Side-chain changes in a minibinder against a bacterial Se/S carrier-like protein

The target is a putative Se/S carrier protein-like domain-containing protein from bacteria, and the chain used here may be just one domain of it.

Target sequence: MEEASRINYYILFENYTQGMLLQELLREEHISSRISPAPRSIQGELGCGMSLLIQPEDIDRVRECIEKNHAEYHHIAALPCQINPRRNRFC

The starting design is a minibinder of 71 residues: SPVSERAAVNAALEFAPTVLEYKRDPEVSKKEVRDLIRNFIAFSREIKSELPHSKFIHRFLDRLVAFVLNQ

A model of the two together, with the target as the first chain:
């Protein structure tokens, strides 16, 4: 029997300044985010290994915040979370 | 550059605990820890380049990086 998996969202950046500035905007709107290493499978050719990890409950608010403030980022990737959620490991 | 000292401090104070969590986690590989430390140092260097005249930020980041590396 397959177990439903939680999807986490990673915002990737061209540089650390983009990540820092977006996190400040999210913090001002009280939207949760965590600094996470960019998962290798989605970092690709980006030089910046920092990502912002966003819970699925928050992704719509994050997209609205980005649009409202014209915040810069590279892209948003969705990945299934790891099997051991008690660790809250960065998926 | 719209980088402020407050934004830099806030981001650094979230990033540093993440590095420390990885360093303490026995299931995180040595390569993953090394890569995260490299990213943290690169983050520090980029912020210093954005705030080249802020003695406070340079001192703060140098001390924070040294602290994280010594844990």
């Amino acid at each position: 029997m397959e177990e439903a998996s939680r999807i986490n969202y990673y915002i990737l950046f061209e540089n650390y300044t983009q990540g820092m500035l977006l996190q400040e905007l999210l913090r001002e709107e009280h939207i949760s985010s965590r600094i996470s290493p960019a998962p290798r499978s989605i970092q690709g050719e980006l030089g910046c290994g920092m990502s912002l990890l966003i819970q699925p409950e928050d992704i719509d608010r994050v997209r609205e915040c980005i649009e409202k403030n014209h915040a810069e980022y590279h892209h948003i990737a969705a990945l299934p979370c790891q099997i051991n959620p008690r660790r809250n490991r960065f998926c | 550059s719209p980088v402020s000292e407050r934004a830099a401090v806030n981001a650094a104070l979230e990033f540093a605990p993440t590095v420390l969590e990885y360093k303490r986690d026995p299931e995180v590989s040595k390569k993953e820890v090394r890569d995260l430390i490299r990213n943290f140092i690169a983050f520090s260097r980029e912020i210093k380049s954005e705030l080249p005249h802020s003695k406070f930020i340079h001192r703060f980041l140098d001390r924070l990086v040294a602290f994280v590396l010594n844990q």

The site on the target includes a helix bearing Tyr16, Thr17, Met20, Gln23, Glu24 and Arg27, a strand running from Arg34 to Pro37, and residues near the C-terminus. The binder meets it mainly with two helices. All structures and shifts in binding described here are computed predictions, not experimental observations. Each mutant is made from the best design so far, called the template, and is compared with it.

1. Problem: What does E27R, a charge reversal in the loop between the binder's first two helices, do? Solution: The mutant ranks about level with the template. Glu27 forms a salt bridge with target Arg87, whereas arginine only grazes target Phe90, so that bridge appears dispensable. The starting design stays the template.

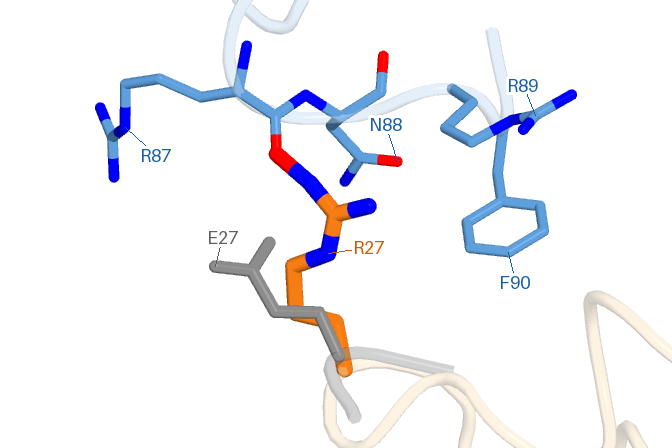
E27R near target Arg87 and Phe90, with the old side chain in gray, the new one in orange and target residues in blue. Only one of the repeated predictions is pictured each time, with dashes for its possible hydrogen bonds; some don't hold up in repeat predictions, and the text doesn't count them.

2. Problem: How do E14D in the first helix and E50Q in the second fare together? Solution: This mutant ranks far higher and becomes the template. Asp14 keeps the hydrogen bonds to target Gln23 and the Ile35 backbone, still lies against Ile35, and adds contact with Arg34. Nearby, binder Asn10 gains a backbone hydrogen bond with target Arg27. Residue 50 only brushes target Thr17 in either form. The shorter acid may seat the helix better, although neither change is tested alone.

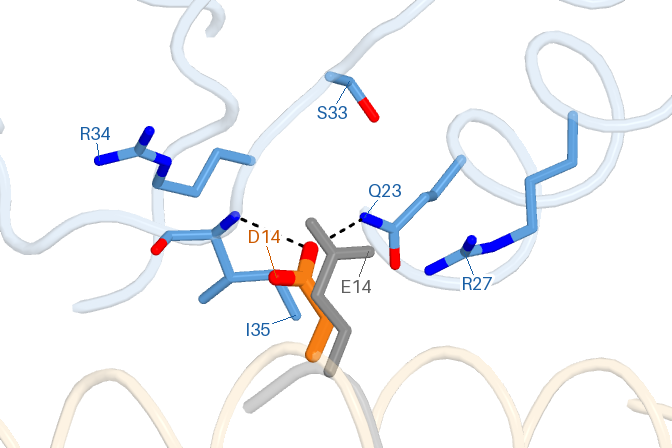
E14D among target Gln23, Arg27, Arg34 and Ile35.

3. Problem: What follows from pairing T18G in the first helix with A42I in the second? Solution: The ranking hardly moves, and neither change is kept. Glycine gives up the threonine's hydrogen bond to the target Ile35 backbone and most of its contact with Phe90. Ile42 rests on target Tyr16, as alanine does. The Thr18 bond seems inessential, unless the isoleucine compensates.

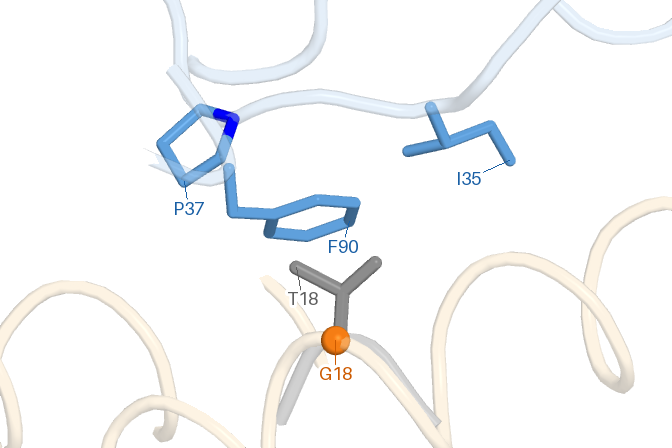
T18G beside target Ile35, Pro37 and Phe90.

4. Problem: What if T18V alone swaps that threonine's hydroxyl for a methyl group? Solution: Predicted binding is about the same, so the template stands. Valine cannot make the side-chain hydrogen bond and only skims target Ile35 and Pro37. This is more direct evidence that the hydroxyl contributes little.

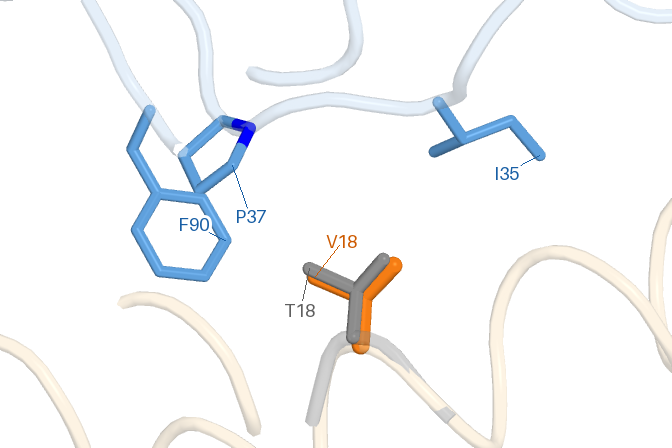
T18V with target Ile35, Pro37 and Phe90.

5. Problem: How does the first helix respond to T18Y with E21Q? Solution: The mutant ranks far worse. Tyr18 lies against target Ile35 without the threonine's hydrogen bond or Phe90 contact, and Gln21 loses a faint touch on target Phe90. Since glycine and valine are tolerated at position 18, the lost bond is an unlikely cause. The bulky ring may fit poorly, or removing an acid near target arginines may be costly; the pair leaves this open.

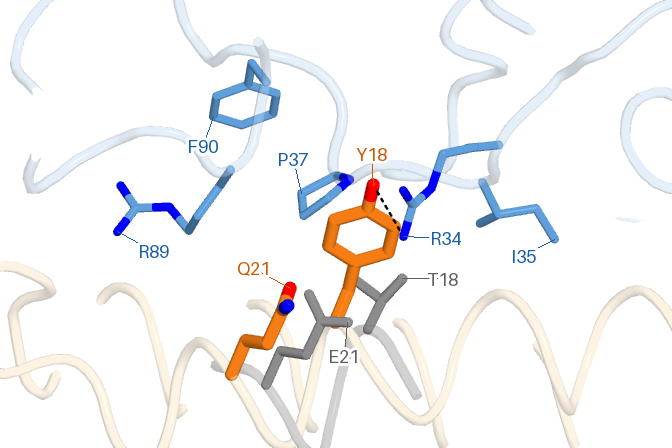
T18Y and E21Q facing target Arg34, Ile35, Arg89 and Phe90.

6. Problem: What happens when E27G removes a side chain from the binder's loop? Solution: Mutant and template perform alike in silico, and the change is not kept. In this template Glu27 makes only glancing contact with target Arg86, so there is apparently little to lose when glycine makes no lasting contact at all.

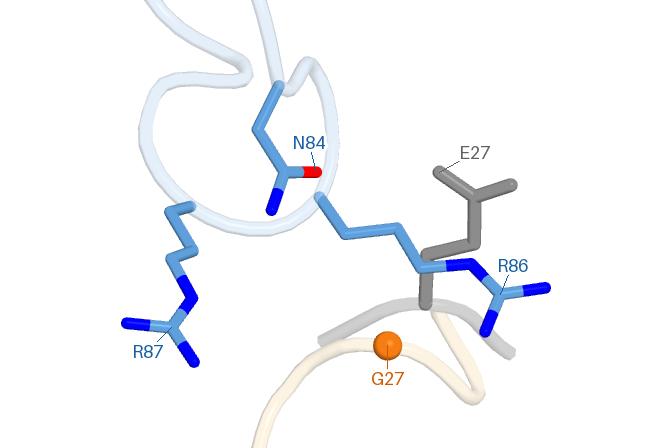
E27G near target Asn84, Arg86 and Arg87.

7. Problem: How does F15W, a larger aromatic ring in the first helix, compare? Solution: It underperforms the template in silico. Phe15 rests on target Ile35, while tryptophan reaches Tyr16 and Met50 as well. The added contacts do not explain the drop, but the larger ring may be awkward to accommodate between the target's helix and strands.

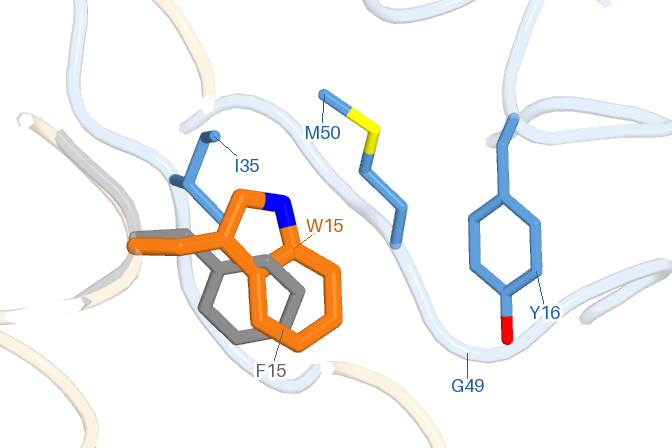
F15W among target Tyr16, Ile35 and Met50.

8. Problem: What comes of N10E, which adds an acid to the first helix? Solution: The rank is essentially unchanged, and Asn10 stays. Glutamate keeps the packing and backbone hydrogen bond with target Arg27 but forms no salt bridge to it. The hydrogen bond to target Glu24 disappears, as do the bridges from binder Arg6 to target Glu24 and Glu28, with no evident net cost.

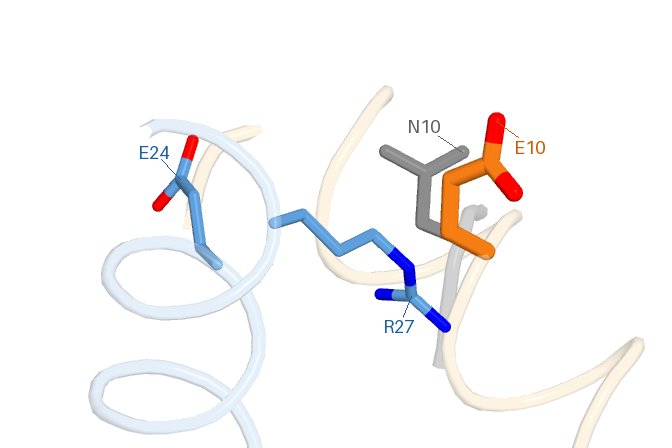
N10E beside target Glu24 and Arg27.

9. Problem: Where does E27Q in the loop, combined with N39R in the second helix, place the design? Solution: It ranks alongside the template, which is retained. Gln27 settles more closely on target Arg86, and Arg39 reproduces the asparagine's contact with target Gly49 and backbone hydrogen bond to Tyr16. A bond made through the backbone can survive a very different side chain.

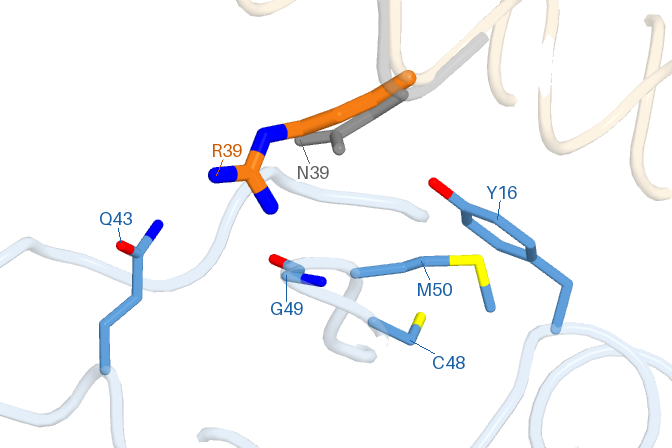
N39R near target Tyr16, Gly49 and Met50.

10. Problem: What is the effect of S1F at the binder's N-terminus plus E46T in the second helix? Solution: Predicted binding holds steady, and neither change is carried forward. Phe1 only grazes target Thr17 and Leu21. Thr46 still touches target Tyr16 but loses the glutamate's hydrogen bonds to Thr17 and to the backbone of both residues. Binder Gln50 gains a hydrogen bond to target Thr17, which may offset the loss.

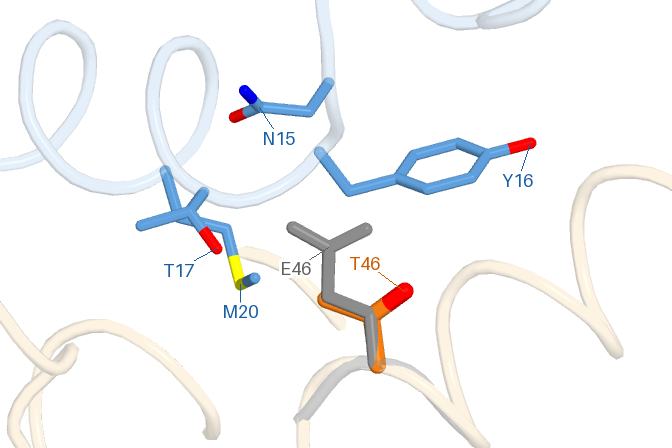
E46T beside target Asn15, Tyr16 and Thr17.

11. Problem: How does an acid introduced into the loop by S29D fare? Solution: The mutant ranks neither higher nor lower, leaving the template in place. Ser29 has no regular partner, and aspartate just reaches target Arg40. The charges are complementary, but the encounter is probably too marginal to matter.

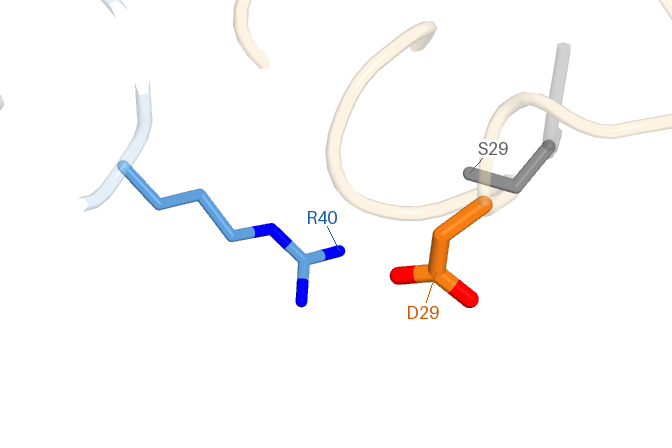
S29D and target Arg40.

12. Problem: What does D14Q do in the first helix? Solution: The mutant is predicted to bind more weakly. Glutamine preserves the aspartate's contacts with target Gln23, Arg34 and Ile35 and adds a hydrogen bond to the Ser33 backbone, but binder Asn10 loses its backbone bond with target Arg27. Both glutamine and the original glutamate are longer than aspartate, suggesting that a short side chain fits best. Losing the negative charge beside Arg34 may also count.

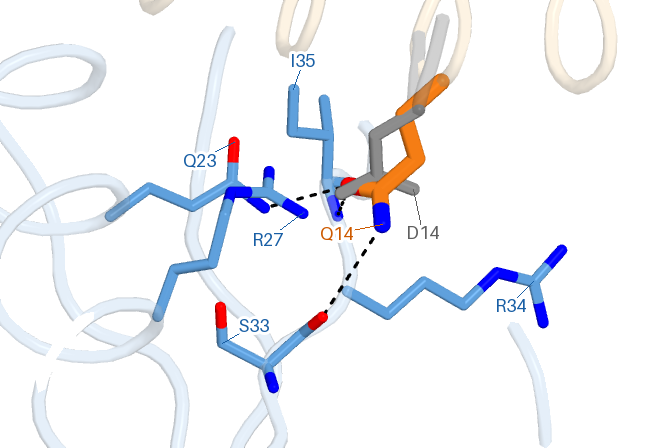
D14Q among target Gln23, Ser33, Arg34 and Ile35.

13. Problem: How do two leucines in the second helix, F43L and E46L, perform? Solution: Together they rank lower. Leu43 touches target Tyr16 and Met20, as phenylalanine does, while Leu46 keeps contact with Tyr16 but cannot hydrogen-bond to the start of that target helix. The E46T mutant sheds the same bonds without penalty, so the lost aromatic ring or a nonpolar leucine at a polar spot may be responsible. Neither is isolated.

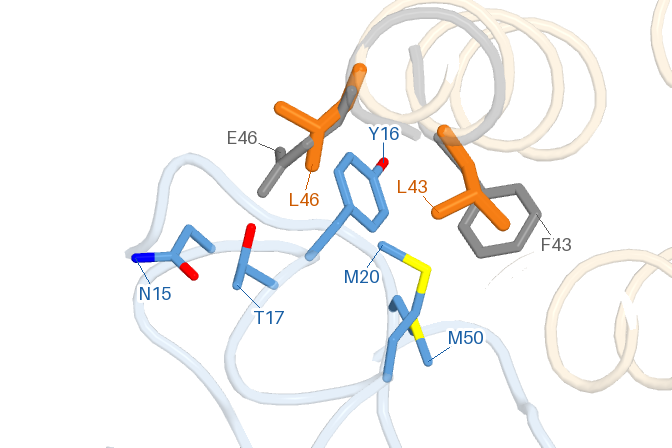
F43L and E46L against target Tyr16, Thr17 and Met20.

14. Problem: What happens when F15Q puts a polar side chain at position 15? Solution: The design ranks far lower. Glutamine still meets target Ile35, but an amide is a poor substitute for a phenyl ring against a hydrocarbon surface, which probably explains the fall. Binder Thr18 also loses its hydrogen bond to the Ile35 backbone.

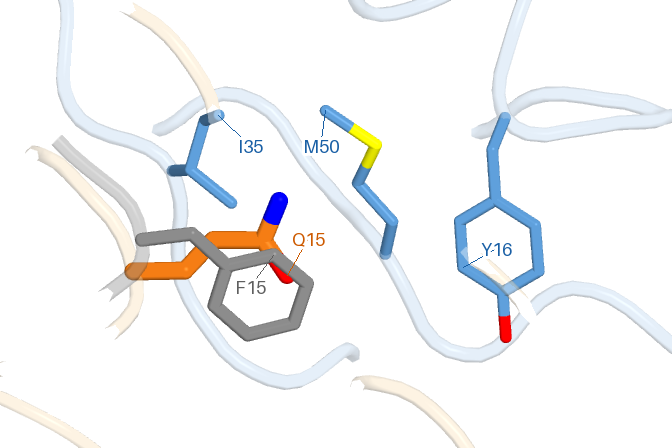
F15Q near target Tyr16, Ile35 and Met50.

15. Problem: And what of F15I, which puts a branched hydrophobic residue there? Solution: This mutant is predicted to bind far more weakly than the template. Isoleucine also maintains the contact with target Ile35, so hydrophobicity alone seems insufficient. The reach and flat face of phenylalanine are likely what suit this spot.

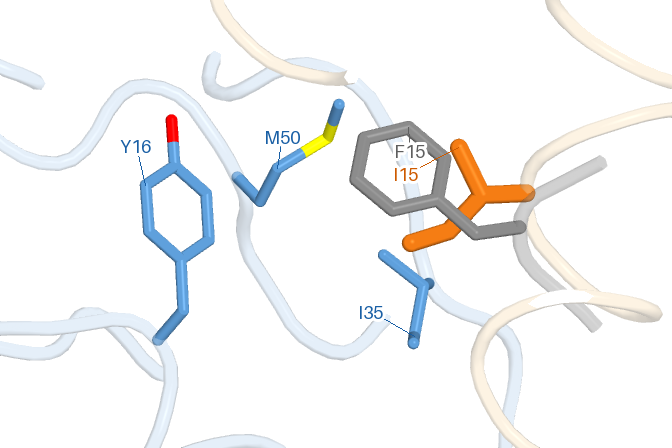
F15I beside target Tyr16, Ile35 and Met50.

16. Problem: What results from A7T with F15R, both in the first helix? Solution: The pair underperforms in silico by a wide margin. In the template, Ala7 lies against target Glu24 and Phe15 against Ile35. The mutant cannot be placed reliably on the target, so its contacts are unknown. A poorly tolerated charge at position 15 would fit the other results there, but Thr7 may contribute.

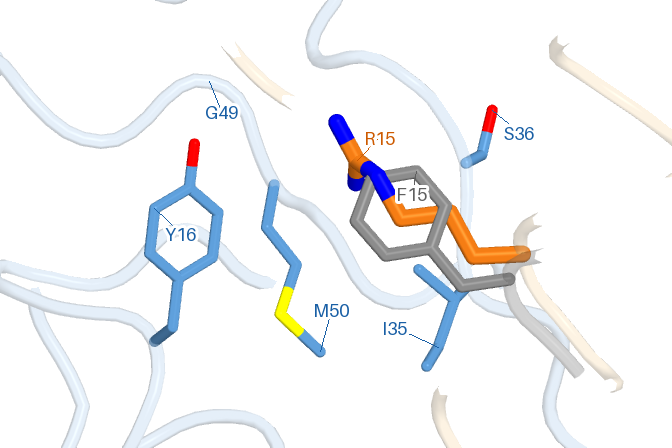
F15R with target Tyr16, Ile35, Ser36 and Met50.

17. Problem: How does P17D, replacing a proline in the first helix, compare? Solution: It outperforms the template in silico and takes its place. Pro17 has no consistent contact with the target, whereas aspartate forms a salt bridge with target Arg34. That pairing plausibly explains the gain, and removing a proline may also make the helix more regular. Binder Phe15 now reaches target Tyr16 too.

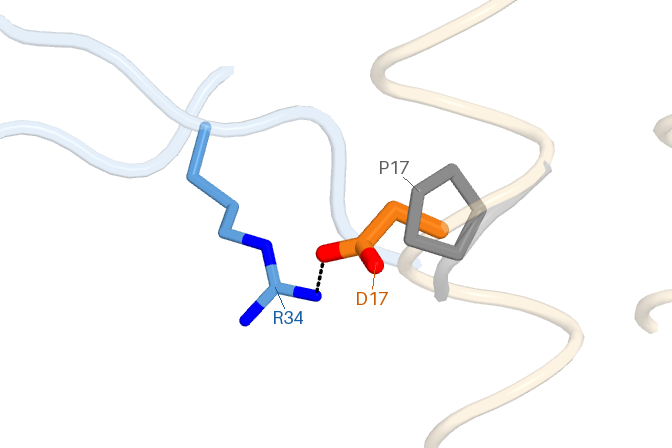
P17D and target Arg34.

18. Problem: What do A8S in the first helix and E27K in the loop do together? Solution: They rank about even with the new template and are not kept. Residue 8 only brushes target Met20 either way. Glu27 in this template lies against target Arg86 and makes a backbone hydrogen bond with it, while lysine merely skims Arg86 and Arg89. The loop contact again looks expendable.

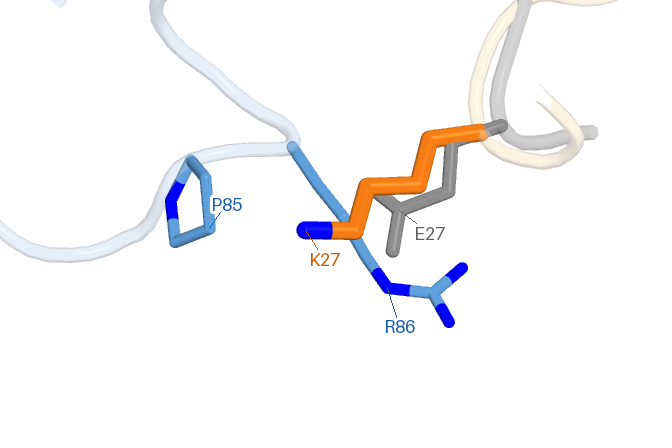
E27K near target Pro85 and Arg86.

19. Problem: What if E27K is paired instead with R6A in the first helix? Solution: Predicted binding stays much the same, and the template is unchanged. Ala6 loses the arginine's salt bridge to target Glu24, binder Asn10 loses its hydrogen bond to that residue, and Lys27 lets go of target Arg86. These polar contacts seem to add little, perhaps because water readily replaces them.

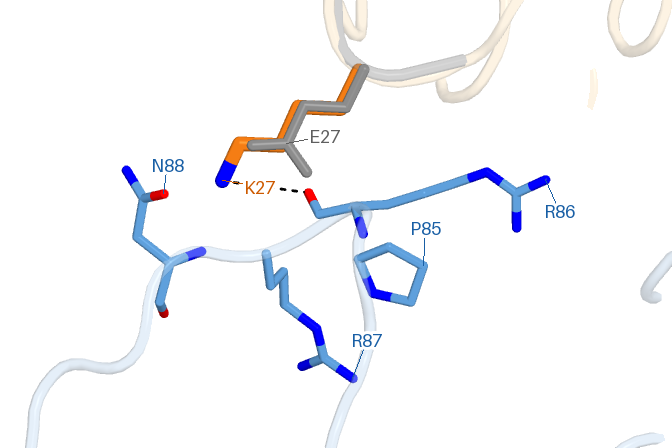
E27K beside target Pro85, Arg86, Arg87 and Asn88.

The best design overall is mutant 17, which carries E14D, P17D and E50Q and ranks far better than the start: SPVSERAAVNAALDFADTVLEYKRDPEVSKKEVRDLIRNFIAFSREIKSQLPHSKFIHRFLDRLVAFVLNQ

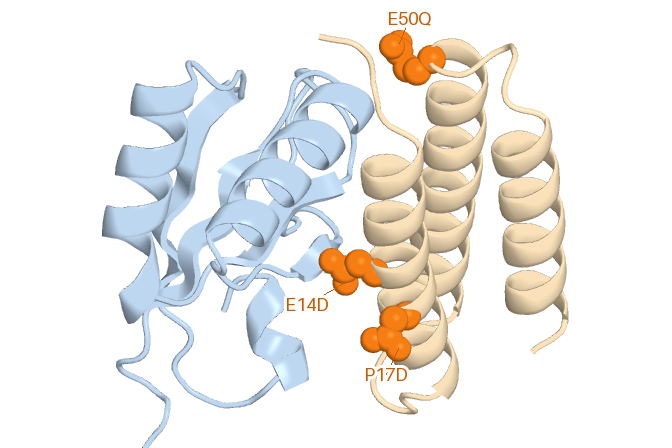
The final complex, with the target in pale blue, the binder in pale orange and the side chains changed by E14D, P17D and E50Q as orange spheres.

Against this target, the predictions favor a first helix that offers both an aromatic ring and acidic side chains. The clearest preference is for binder Phe15, resting on target Ile35 and Tyr16. Binder Asp14, Asp17 and Glu21 all form salt bridges with target Arg34 in the best design, and Asp14 also hydrogen-bonds to target Gln23 and the Ile35 backbone. On the second helix, Phe43 and Ile47 cover target Tyr16 and Met20, while Glu46 bonds to the start of the target helix, though threonine there is tolerated alongside S1F.

The predictions disfavor larger, aliphatic or polar replacements for binder Phe15, glutamine at position 14, tyrosine at 18 combined with loss of the acid at 21, and leucines at both 43 and 46. They are largely indifferent to the changes tried at binder positions 6, 10, 27 and 29, even when a salt bridge or hydrogen bond is lost. Shape and charge around target Arg34 and Ile35 appear to matter more than simply adding contacts.